Sequence changes in a nanobody directed at a Toll-Interleukin receptor from Psychrobacter

The target was a Toll-Interleukin receptor from Psychrobacter, and the sequence used may be one domain of it. Residues in both chains are numbered sequentially as shown.

Target sequence: MIITNIRLERIFMAFLTLEEVRNKARSNKAYGLESRDILEEQFDSFNINKTYDIFLSHAFLDAEVIYGLKITLEEAGFTVYVDWYEDSHLERGEVTKETAVVIRKRMQSCKTLIFAITQNSGDSKWMLWELGYFDGLKDKVAILGLIENSGDSFRGQEFLELYPYVQRYGSIFVLDDPFELLELWIKR

Starting nanobody, the first incumbent: QVQLVESGGGSVQAGGSLRLSCVASGDTLNNYFVGWFRQAPGKEREGVAALIPAYGVTYYADSVKGRFTVSLDNAKNTVYLQMNSLKPEDTALYYCAALNLAALTRSSLAEYYYWGQGTQVTVSA

The predicted pose of the binder on its target:
């Protein structure tokens, strides 16, 4: 007989796992290309005339995870611009005022910002800048948690509780509070 | 292959109550995201309340929390929206929608939406 407490335990299934997104990235790589190379090329080839549904921001997530998440969201029907900025530029010391101008323009071409984090994500001052800028610009910010293992709980940083979290049920994405289908939130 | 029929709309005065029904046929709603949506003239469609039976969760828009309740009658394959303490701002065309949770990948969300025809709710001051 099904136990009445199964509902509470199943809420944790609403998050994507790192394994899911890594598997997605591995299945979708072109021959001979690593996820880092793909993301760097896409970042460098920005189309100023294109409007994207999602500016995908993140703090210190590796290229395979972010590429896999990009593909996952694209298969759900969204156009995604990945901020590959922090990992590639900060690691190489290439962040400048000119780069910040470019990133602001790219954010302006996106309808929403989704910030991807794990339970162990460190603080990133650049991520906080992007989140604050986009929130002030469009008030369209949501958080997407990635968990290590199915069934794990997720607790992000305290200030991120100010934003709705993206949850996944099967192939459907929703914002939890206030509730809205992700597709409808993006289009409004 | 699910078909949805809404009913229960009408006109009421502020503070009144209405119960909307969404009867489904062709498939059981247990495998679906089922939601109530509304659209007022000149405004974008918005989610009002949702039920995901397989996960045992419900969601409500902030504007209706504490006033509206969504529920499922499995025997009748029917989703209800109980609307209490109605306000003029609740005036809208209300839709029931069901989305299939079983798809692993989707090229368009529209392929998995099943929508009713809508039922009008009008709340006068």
């Amino acid at each position: 007989m099904i136990i009445t407490n199964i509902r509470l335990e199943r809420i944790f299934m609403a998050f994507l796992t790192l394994e899911e997104v890594r598997n997605k990235a591995r299945s979708n790589k072109a021959y001979g290309l690593e996820s880092r190379d793909i993301l760097e090329e896409q970042f460098d080839s920005f189309n100023i005339n294109k409007t994207y549904d999602i500016f995908l921001s993140h703090a210190f997530l590796d290229a395979e995870v972010i590429y896999g998440l990009k593909i996952t969201l694209e298969e759900a029907g969204f156009t995604v611009y990945v901020d590959w900025y922090e990992d590639s530029h900060l690691e190489r010391g290439e962040v400048t005022k000119e780069t910040a101008v470019v990133i602001r323009k790219r954010m302006q071409s996106c309808k929403t910002l989704i910030f991807a984090i794990t339970q162990n994500s460190g603080d990133s001052k650049w991520m906080l800048w992007e989140l604050g800028y986009f929130d002030g610009l469009k008030d369209k910010v949501a958080i997407l948690g990635l968990i290590e293992n199915s069934g794990d709980s997720f607790r992000g940083q305290e200030f991120l509780e100010l934003y709705p979290y993206v949850q996944r049920y099967g192939s459907i994405f929703v914002l939890d509070d206030p509730f809205e289908l992700l597709e409808l939130w993006i289009k409004r | 292959q699910v078909q949805l029929v809404e009913s229960g709309g009408g006109s009421v005065q502020a503070g009144g109550s209405l119960r909307l029904s969404c009867v489904a046929s062709g498939d059981t709603l247990n495998n679906y995201f089922v939601g109530w949506f509304r659209q007022a003239p000149g405004k974008e469609r918005e989610g009002v309340a949702a039920l995901i039976p397989a996960y045992g969760v419900t969601y409500y828009a902030d504007s209706v929390k504490g006033r509206f309740t969504v529920s499922l009658d499995n025997a009748k394959n029917t989703v209800y929206l109980q609307m209490n303490s109605l306000k003029p701002e609740d005036t809208a065309l209300y839709y029931c929608a069901a989305l299939n949770l079983a798809a692993l990948t989707r090229s368009s969300l529209a392929e998995y939406y099943y929508w009713g025809q809508g039922t009008q709710v009008t709340v006068s001051a």

All structures and binding outcomes described here were computed; none was measured in a laboratory.

The binder bearing F33I/G56A/R106T was predicted to stick to the target far worse than the incumbent. In the incumbent, F33 in CDR1 lay against target F179 and L181, R106 in CDR3 made slight contact with E75 and G77, and G56 in CDR2 had no steady partner. The mutant had no reliable predicted placement, so its new contacts could not be read. Replacing the aromatic ring of F33 with a smaller aliphatic chain may have weakened the hold on F179 and L181, but the three changes were not separated. The starting design remained the incumbent.

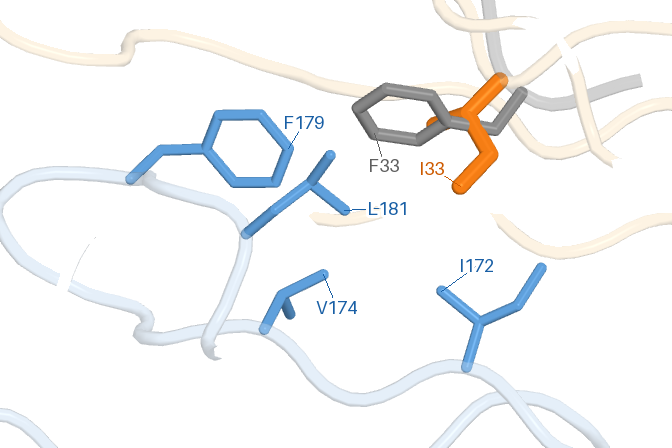
Close-up of F33I, with the old side chain in gray, the new one in orange and target residues I172, V174, F179 and L181 in blue. The close-ups each come from a single predicted structure, whose polar contacts are dashed; the description keeps to bonds found in a majority of the models.

Given I52Q/G56I/V57S, the binder was expected to bind the target far worse than the incumbent. All three positions are in CDR2. Binder I52 and V57 had both rested on target Y169, while G56 touched nothing steadily. No trustworthy pose was obtained for the mutant. A plausible reason is that Q52 and S57 put polar groups where nonpolar side chains had met an aromatic ring, although G56I could also have contributed. None of the changes was kept.

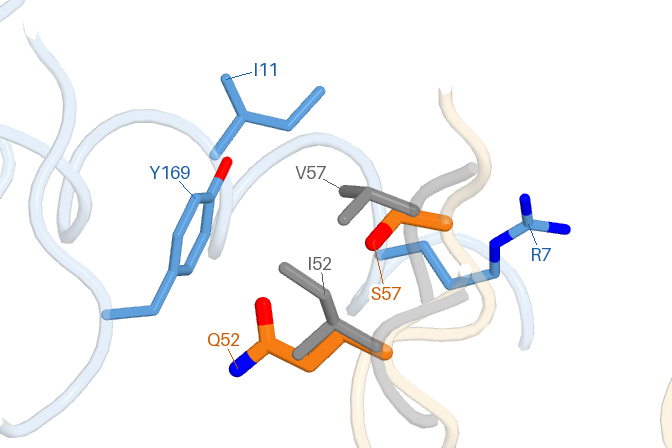
Close-up of I52Q and V57S, with the mutant laid onto the earlier design's pose and target residues R7, I11 and Y169 drawn.

Predicted binding of the binder after F33W/Y59H/N100V was far worse than that of the incumbent. Y59 in CDR2 had been well connected, hydrogen bonding to target Q167 and Y169 and lying against Y169, D176 and F179. F33 contacted F179 and L181, and N100 in CDR3 only grazed S171 and I172. The model did not settle on a placement for the mutant, so the fate of these contacts is unknown. Histidine is smaller and more polar than tyrosine and may have filled the site less well; the larger W33 is an equally open suspect. The incumbent was unchanged.

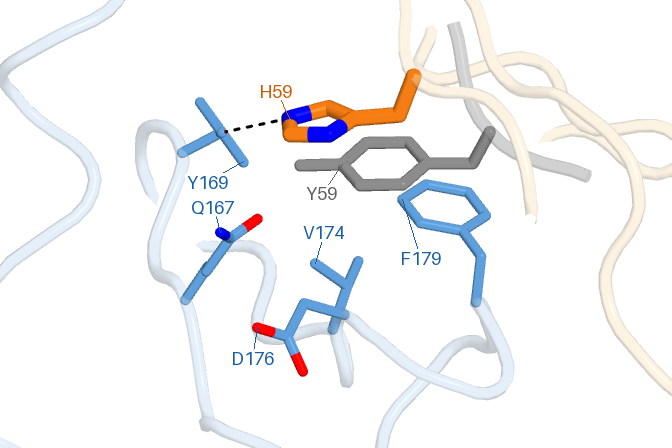
Close-up of Y59H, with target residues Q167, Y169, V174, D176 and F179 drawn.

Predicted binding affinity following I52L/A103G/Y113L turned out far lower than the incumbent's. Before the changes, I52 lay on target Y169, the backbone of A103 in CDR3 hydrogen bonded to S171, and Y113 in CDR3 packed against L181. No dependable interface was predicted afterwards. L113 kept the nonpolar character of Y113 but lost its aromatic ring, which may have cost contact with L181. The other two changes cannot be excluded as causes, and the starting design was retained.

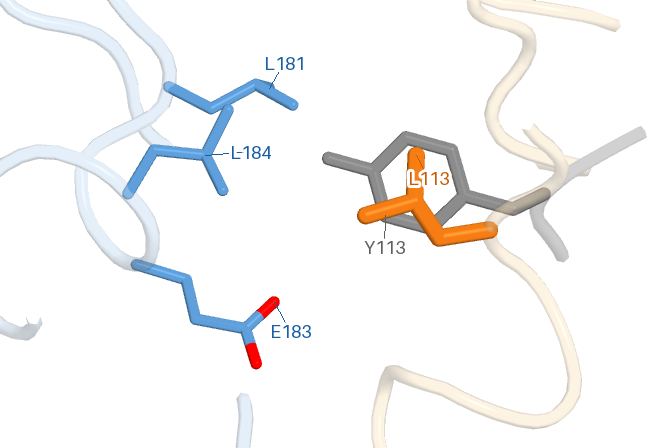
Close-up of Y113L, with target residues L181, E183 and L184 drawn.

As for the I52V/G56N/A103N mutant, the model had it binding the target far worse than the incumbent. I52 had packed against target Y169, G56 had lacked a steady contact, and A103 had hydrogen bonded to S171 through its backbone. Once again the mutant's position on the target was too uncertain to interpret. Valine is only slightly smaller than isoleucine, so I52V alone seems a thin explanation for so large a drop; the known contacts do not show which change mattered. All three were dropped.

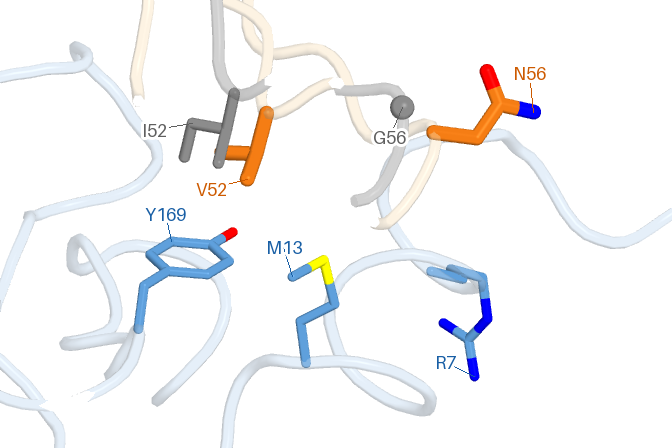
Close-up of I52V and G56N, with target residues R7, M13 and Y169 drawn.

The binder bearing Y59M/A102S/S108D was predicted to stick to the target better than the incumbent. M59 gave up the hydrogen bonds of Y59 to target Q167 and Y169 and rested instead on V174 and F179. S102 and D108, both in CDR3, had no steady contact, as before. Elsewhere, F33 reached I172, the backbone of G47 hydrogen bonded to E180, and D62 packed against P178, while L109 lost its contact with E183. The nonpolar methionine may have suited V174 and F179, but the gain belongs to the three changes together. All three were carried forward in the new incumbent.

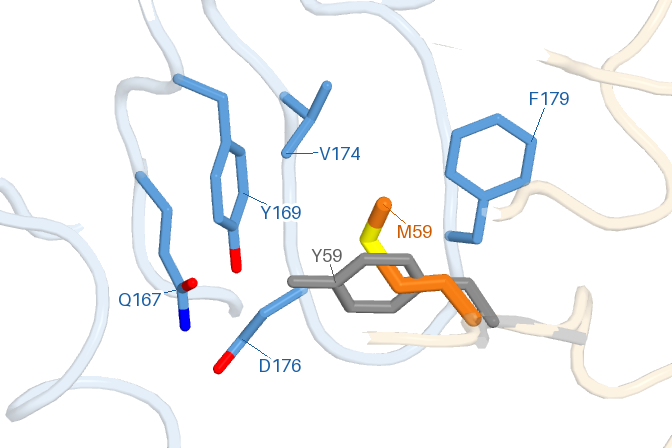
Close-up of Y59M, with target residues Q167, Y169, V174, D176 and F179 drawn.

Given M59T/R106S/Y113I, the binder was expected to bind the target far worse than the incumbent. M59 had covered target V174 and F179, R106 had formed a backbone-to-backbone hydrogen bond with E75, and Y113 had lain against L181. The mutant yielded no usable pose. Threonine is shorter and more polar than methionine, so it may have left V174 and F179 poorly covered; the changes at 106 and 113 were not tested apart from it. The incumbent kept M59, R106 and Y113.

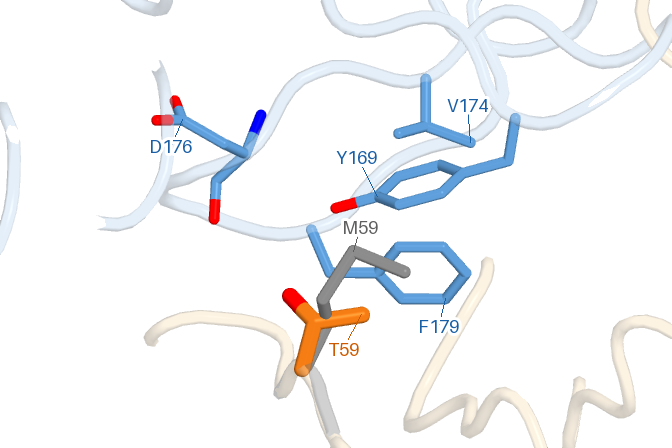
Close-up of M59T, with the mutant laid onto the earlier design's pose and target residues Y169, V174, D176 and F179 drawn.

Predicted binding of the binder after Y55F/T105P/D108S was worse than that of the incumbent. F55 in CDR2 kept the contact of Y55 with target Y169 and added M13. P105 in CDR3 still made only slight contacts, now with E75, A76 and G77, and S108, like D108, touched nothing steadily. L109 regained E183, but the backbone hydrogen bond from G47 to E180 disappeared. That lost bond may have contributed, though the contacts as a whole do not account for the result. The changes were not adopted.

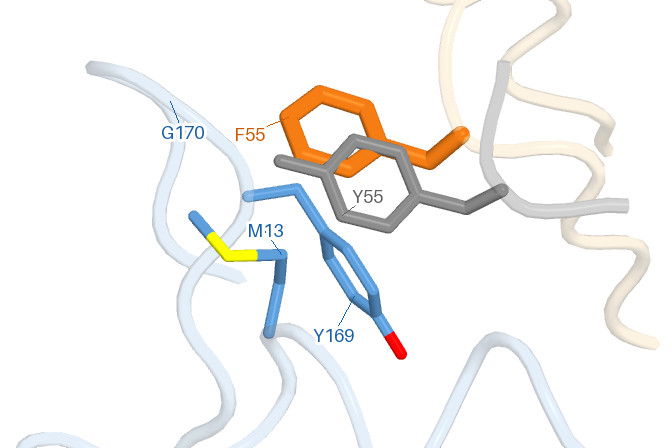
Close-up of Y55F, with target residues M13, Y169 and G170 drawn.

Predicted binding affinity following R106F/A110S/Y113P turned out far lower than the incumbent's. The binder shifted on the target, and all three altered CDR3 positions were left without steady contacts. Lost were the backbone hydrogen bond between R106 and target E75, the slight touch of A110 on E183, and the packing of Y113 on L181. Proline lacks the large aromatic side chain of tyrosine, which may explain the missing L181 contact, but not necessarily the whole shift. The incumbent stayed as it was.

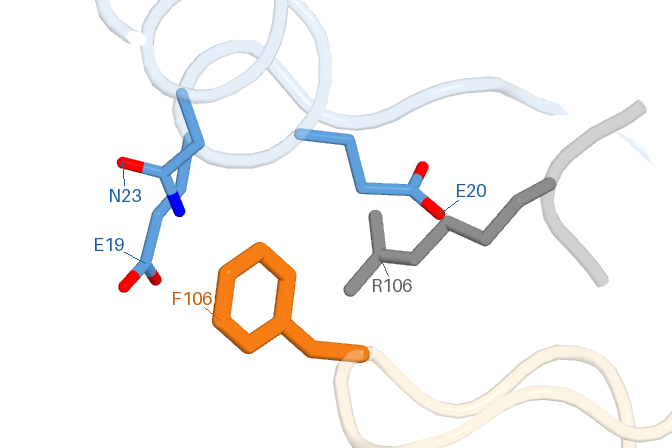
Close-up of R106F, with the old binder laid onto the new pose and target residues E19, E20 and N23 drawn.

As for the M59Y/D108S/L109R mutant, the model had it binding the target far worse than the incumbent. Y59 recovered hydrogen bonds to target Q167 and Y169 and packed on Y169, V174 and F179. S108 had no steady contact. The side chain of R109 hydrogen bonded to the backbone of A76 and lay against A76 and G77, whereas L109 had only grazed A76, S171 and E183. The contacts of G47 with E180 and D62 with P178 were lost. Because Y59 and S108 merely restored starting residues, the charged R109 is the likelier burden, though this remains an inference. The incumbent kept M59, D108 and L109.

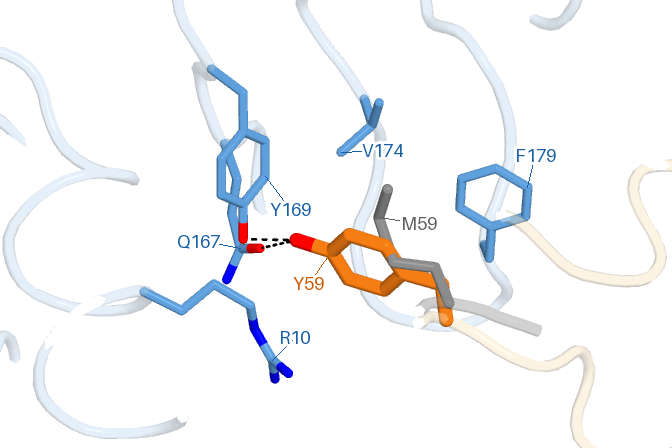
Close-up of M59Y, with target residues R10, Q167, Y169, V174 and F179 drawn.

The binder bearing F33W/T105V/S107G was predicted to stick to the target worse than the incumbent. The pose shifted, and W33 held only target L181, where F33 had also met I172 and F179. V105 grazed G77 and E183, and G107 lost a slight touch on G77. L109 gained E183 and Y113 gained L184, but F37 lost L181, G47 lost its hydrogen bond to E180, and D62 lost P178. The larger tryptophan may have fitted less well than phenylalanine. No change was carried forward.

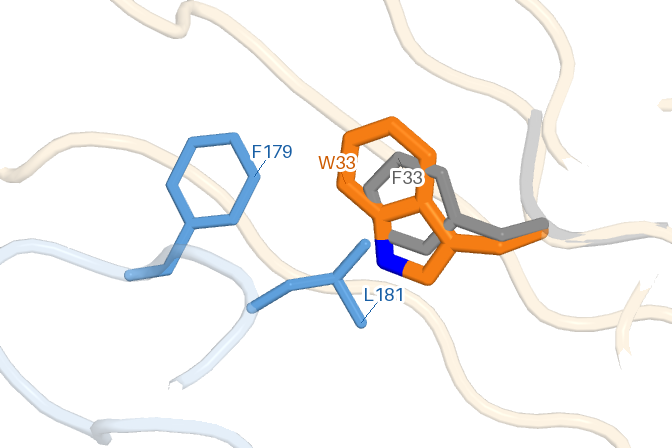
Close-up of F33W, with the old binder laid onto the new pose and target residues F179 and L181 drawn.

Given F33Y/L99I/T105Y, the binder was expected to bind the target no differently from the incumbent. The pose shifted and many contacts were exchanged. The side chain of Y33 hydrogen bonded to the backbone of target F179 and still packed on L181; I99 in CDR3 moved from I172 to L181. Y105 lay on A76, F78 and E183, with hydrogen bonds to the backbones of S171 and F173 and one from its own backbone to E183. Y55 and L104 gained I172, and Y55 also gained G170. Against this, F37 lost L181 and L184, and G47 lost E180. Gains and losses may have offset one another. The incumbent was retained.

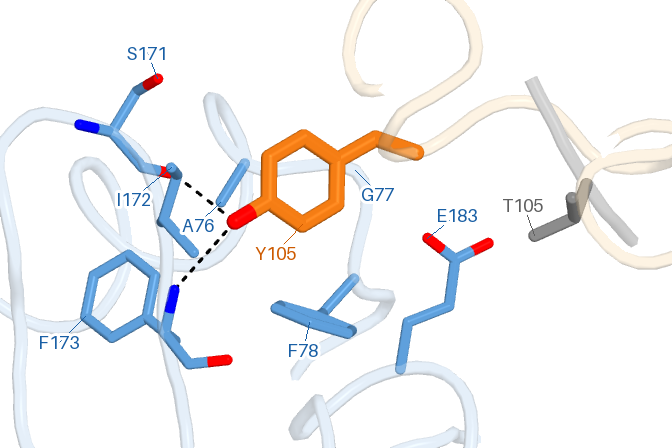
Close-up of T105Y, with the old binder laid onto the new pose and target residues A76, G77, F78, S171, I172, F173 and E183 drawn.

Predicted binding of the binder after N30S/M59F/T105G was better than that of the incumbent. F59 packed on target V174 and F179, as M59 had, while the backbone of G105 hydrogen bonded to E183, where T105 had only grazed E75, A76 and S171. S30 in CDR1 had no steady contact, like N30. In the shifted pose, Y55 reached G170, L101 reached L181 and L104 reached E183; F33 lost I172 and F179, and F37 lost L181. The small, flexible glycine may have helped CDR3 settle, but no single change can be credited. All three joined A102S and S108D in the new incumbent.

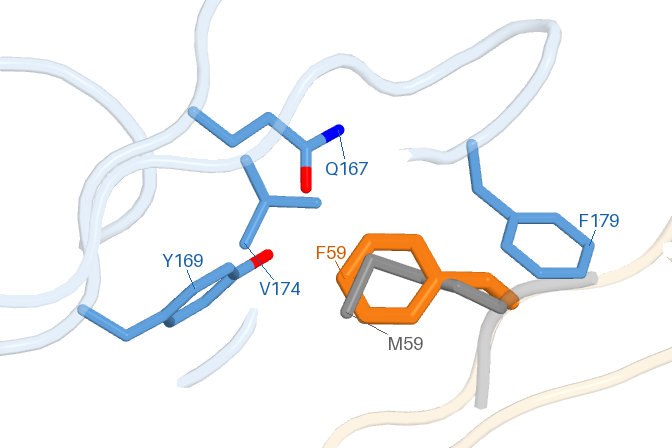
Close-up of M59F, with target residues Q167, Y169, V174 and F179 drawn.

Predicted binding affinity following G56M/L101Y/L104Y turned out far lower than the incumbent's. Y101 kept target I172, gave up L181 and gained a backbone hydrogen bond to S171. Y104 still packed on E183, and M56 only brushed L8. The pose shifted: F33 gained F179 and F59 gained Y169, but the backbone hydrogen bonds from G105 to E183 and R106 to K187 were lost. The bulkier tyrosines may have pushed CDR3 out of its earlier position. The incumbent kept both leucines and G56.

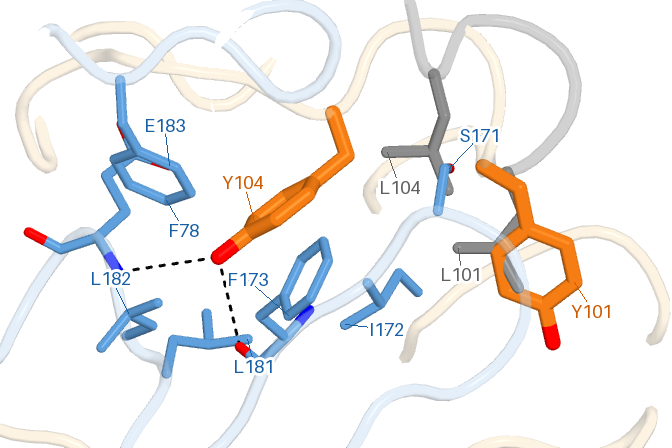
Close-up of L104Y and L101Y, with the old binder laid onto the new pose and target residues F78, S171, I172, F173, L181, L182 and E183 drawn.

As for the G56R/L104R/G105S mutant, the model had it binding the target far worse than the incumbent. R104 dropped the packing of L104 on target E183 and only grazed E75, and R56 found no steady partner. S105 exchanged the backbone hydrogen bond to E183 for a side-chain one to the backbone of E75, and lay on E75 and A76. F33 regained I172 and F179 and F37 regained L181, while Y55 lost G170, L101 lost L181 and R106 lost K187. Opposite charge did not keep R104 at E183, so the loss of leucine's packing there may have mattered. None of these changes was retained.

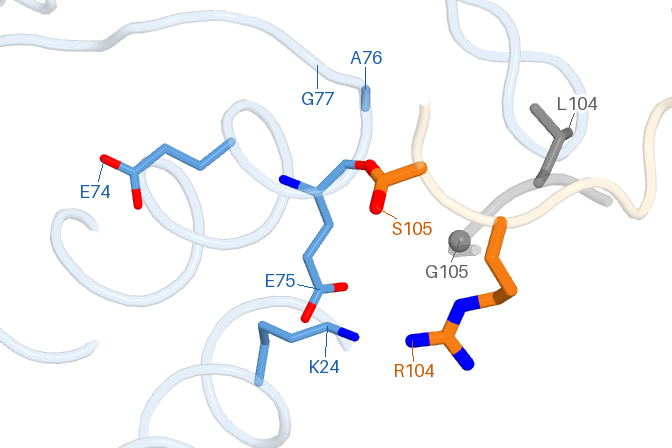
Close-up of G105S and L104R, with the old binder laid onto the new pose and target residues K24, E74, E75, A76 and G77 drawn.

The binder bearing I52Y/A54T/Y55E was predicted to stick to the target far worse than the incumbent. I52 had packed on target I172, and Y55 on Y169, G170 and I172; A54, also in CDR2, had no steady contact. The mutant's pose was too uncertain to show what replaced them. E55 put a negative charge in place of an aromatic ring on a largely nonpolar patch, a likely but unproven cause. The incumbent was unchanged.

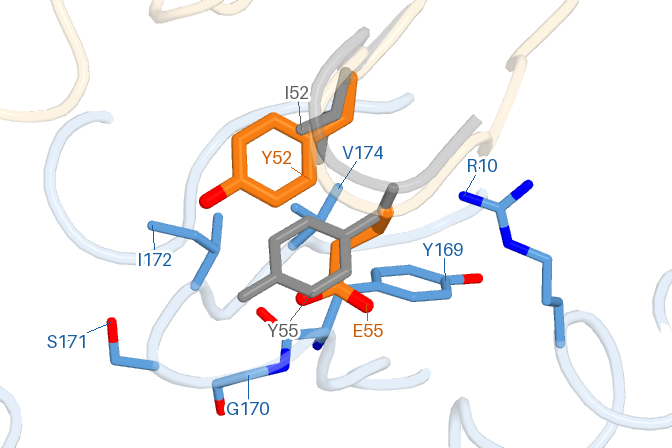
Close-up of Y55E and I52Y, with the mutant laid onto the earlier design's pose and target residues R10, Y169, G170, S171, I172 and V174 drawn.

Given G56Y/L109I/Y113N, the binder was expected to bind the target far worse than the incumbent. I109 kept target E183 but lost L184, and N113 lost the contact of Y113 with L184 altogether. Y56 lightly touched E9, R10 and I11, and F59 gained Y169 as the pose shifted. Reduced nonpolar cover over L184 offers a reasonable explanation, with the share of each change unknown. The incumbent kept G56, L109 and Y113.

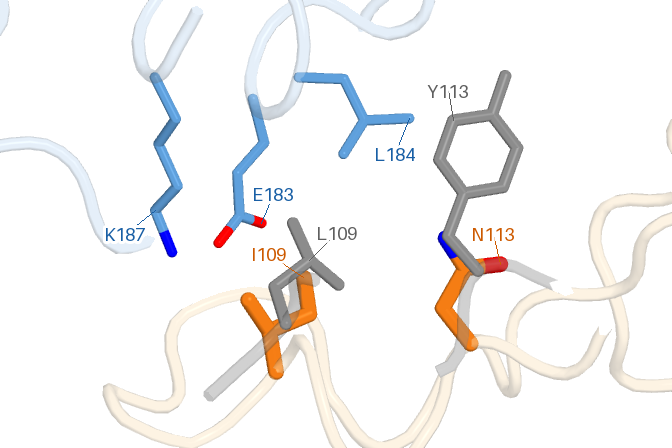
Close-up of L109I and Y113N, with target residues E183, L184 and K187 drawn.

Predicted binding of the binder after L101P/S107I/Y113E was far worse than that of the incumbent. The binder took a different pose. P101 packed on target F179 instead of I172 and L181, I107 grazed A14, F15, G151, D152 and S153 rather than K187, and E113 lost L184. A charged side chain was probably a poor substitute for tyrosine beside L184, though the altered pose cannot be traced to one change. The incumbent again remained in place.

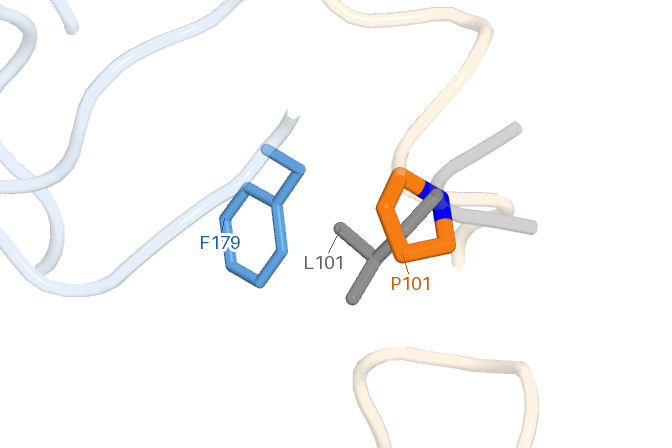
Close-up of L101P, with the old binder laid onto the new pose and target residue F179 drawn.

The best design overall was therefore the N30S/M59F/T105G mutant. Relative to the start it carried N30S, Y59F, A102S, T105G and S108D, and it was predicted to bind far better, with moderate confidence in its interface.

Final nanobody: QVQLVESGGGSVQAGGSLRLSCVASGDTLSNYFVGWFRQAPGKEREGVAALIPAYGVTFYADSVKGRFTVSLDNAKNTVYLQMNSLKPEDTALYYCAALNLSALGRSDLAEYYYWGQGTQVTVSA

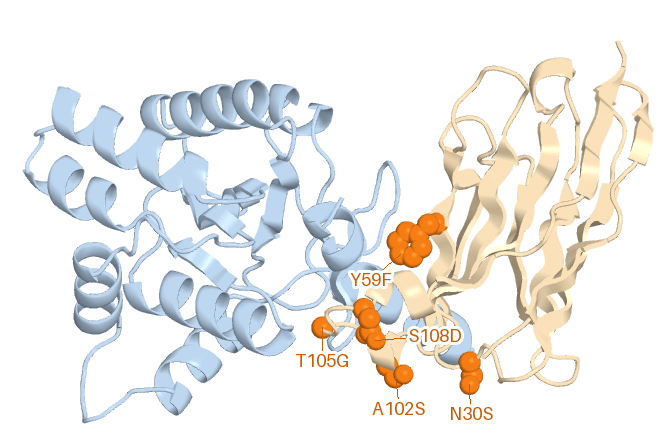
The whole final complex, with the target in pale blue, the binder in pale orange and the side chains that differ from the start as orange spheres.

The predictions favor a binder that covers the target's nonpolar patch, formed by Y169, I172, V174, F179, L181 and L184, with nonpolar and aromatic side chains. At position 59, M and then F accompanied the improvements, whereas H and T appeared in much weaker mutants. Position 33 favors F; Y was tolerated in one combination, and W appeared only in weaker ones. I52 and Y55 are best kept, since every mutant that altered either was predicted to be worse, even with conservative replacements. V57 is best left nonpolar, on the evidence of one combined test.

In CDR3, the predictions favor L at 101, 104 and 109 and Y at 113, beside I172, L181, E183 and L184. Polar, charged or proline replacements there all came in much weaker mutants, but so did L109I and Y113L, so nonpolar character alone may not suffice. G105 and R106 contribute backbone hydrogen bonds to E183 and K187. G105 is preferred, although Y105 was tolerated earlier. G56 touches nothing steadily, yet every mutant that replaced it was much weaker; its own role was never isolated.

The benefits of S30, S102 and D108 remain unresolved, as none makes a steady contact. D62 lies near the like-charged D177 of the target, an untested liability. The main things to avoid are charge or added polarity on the nonpolar patch, and bulky replacements that displace CDR3.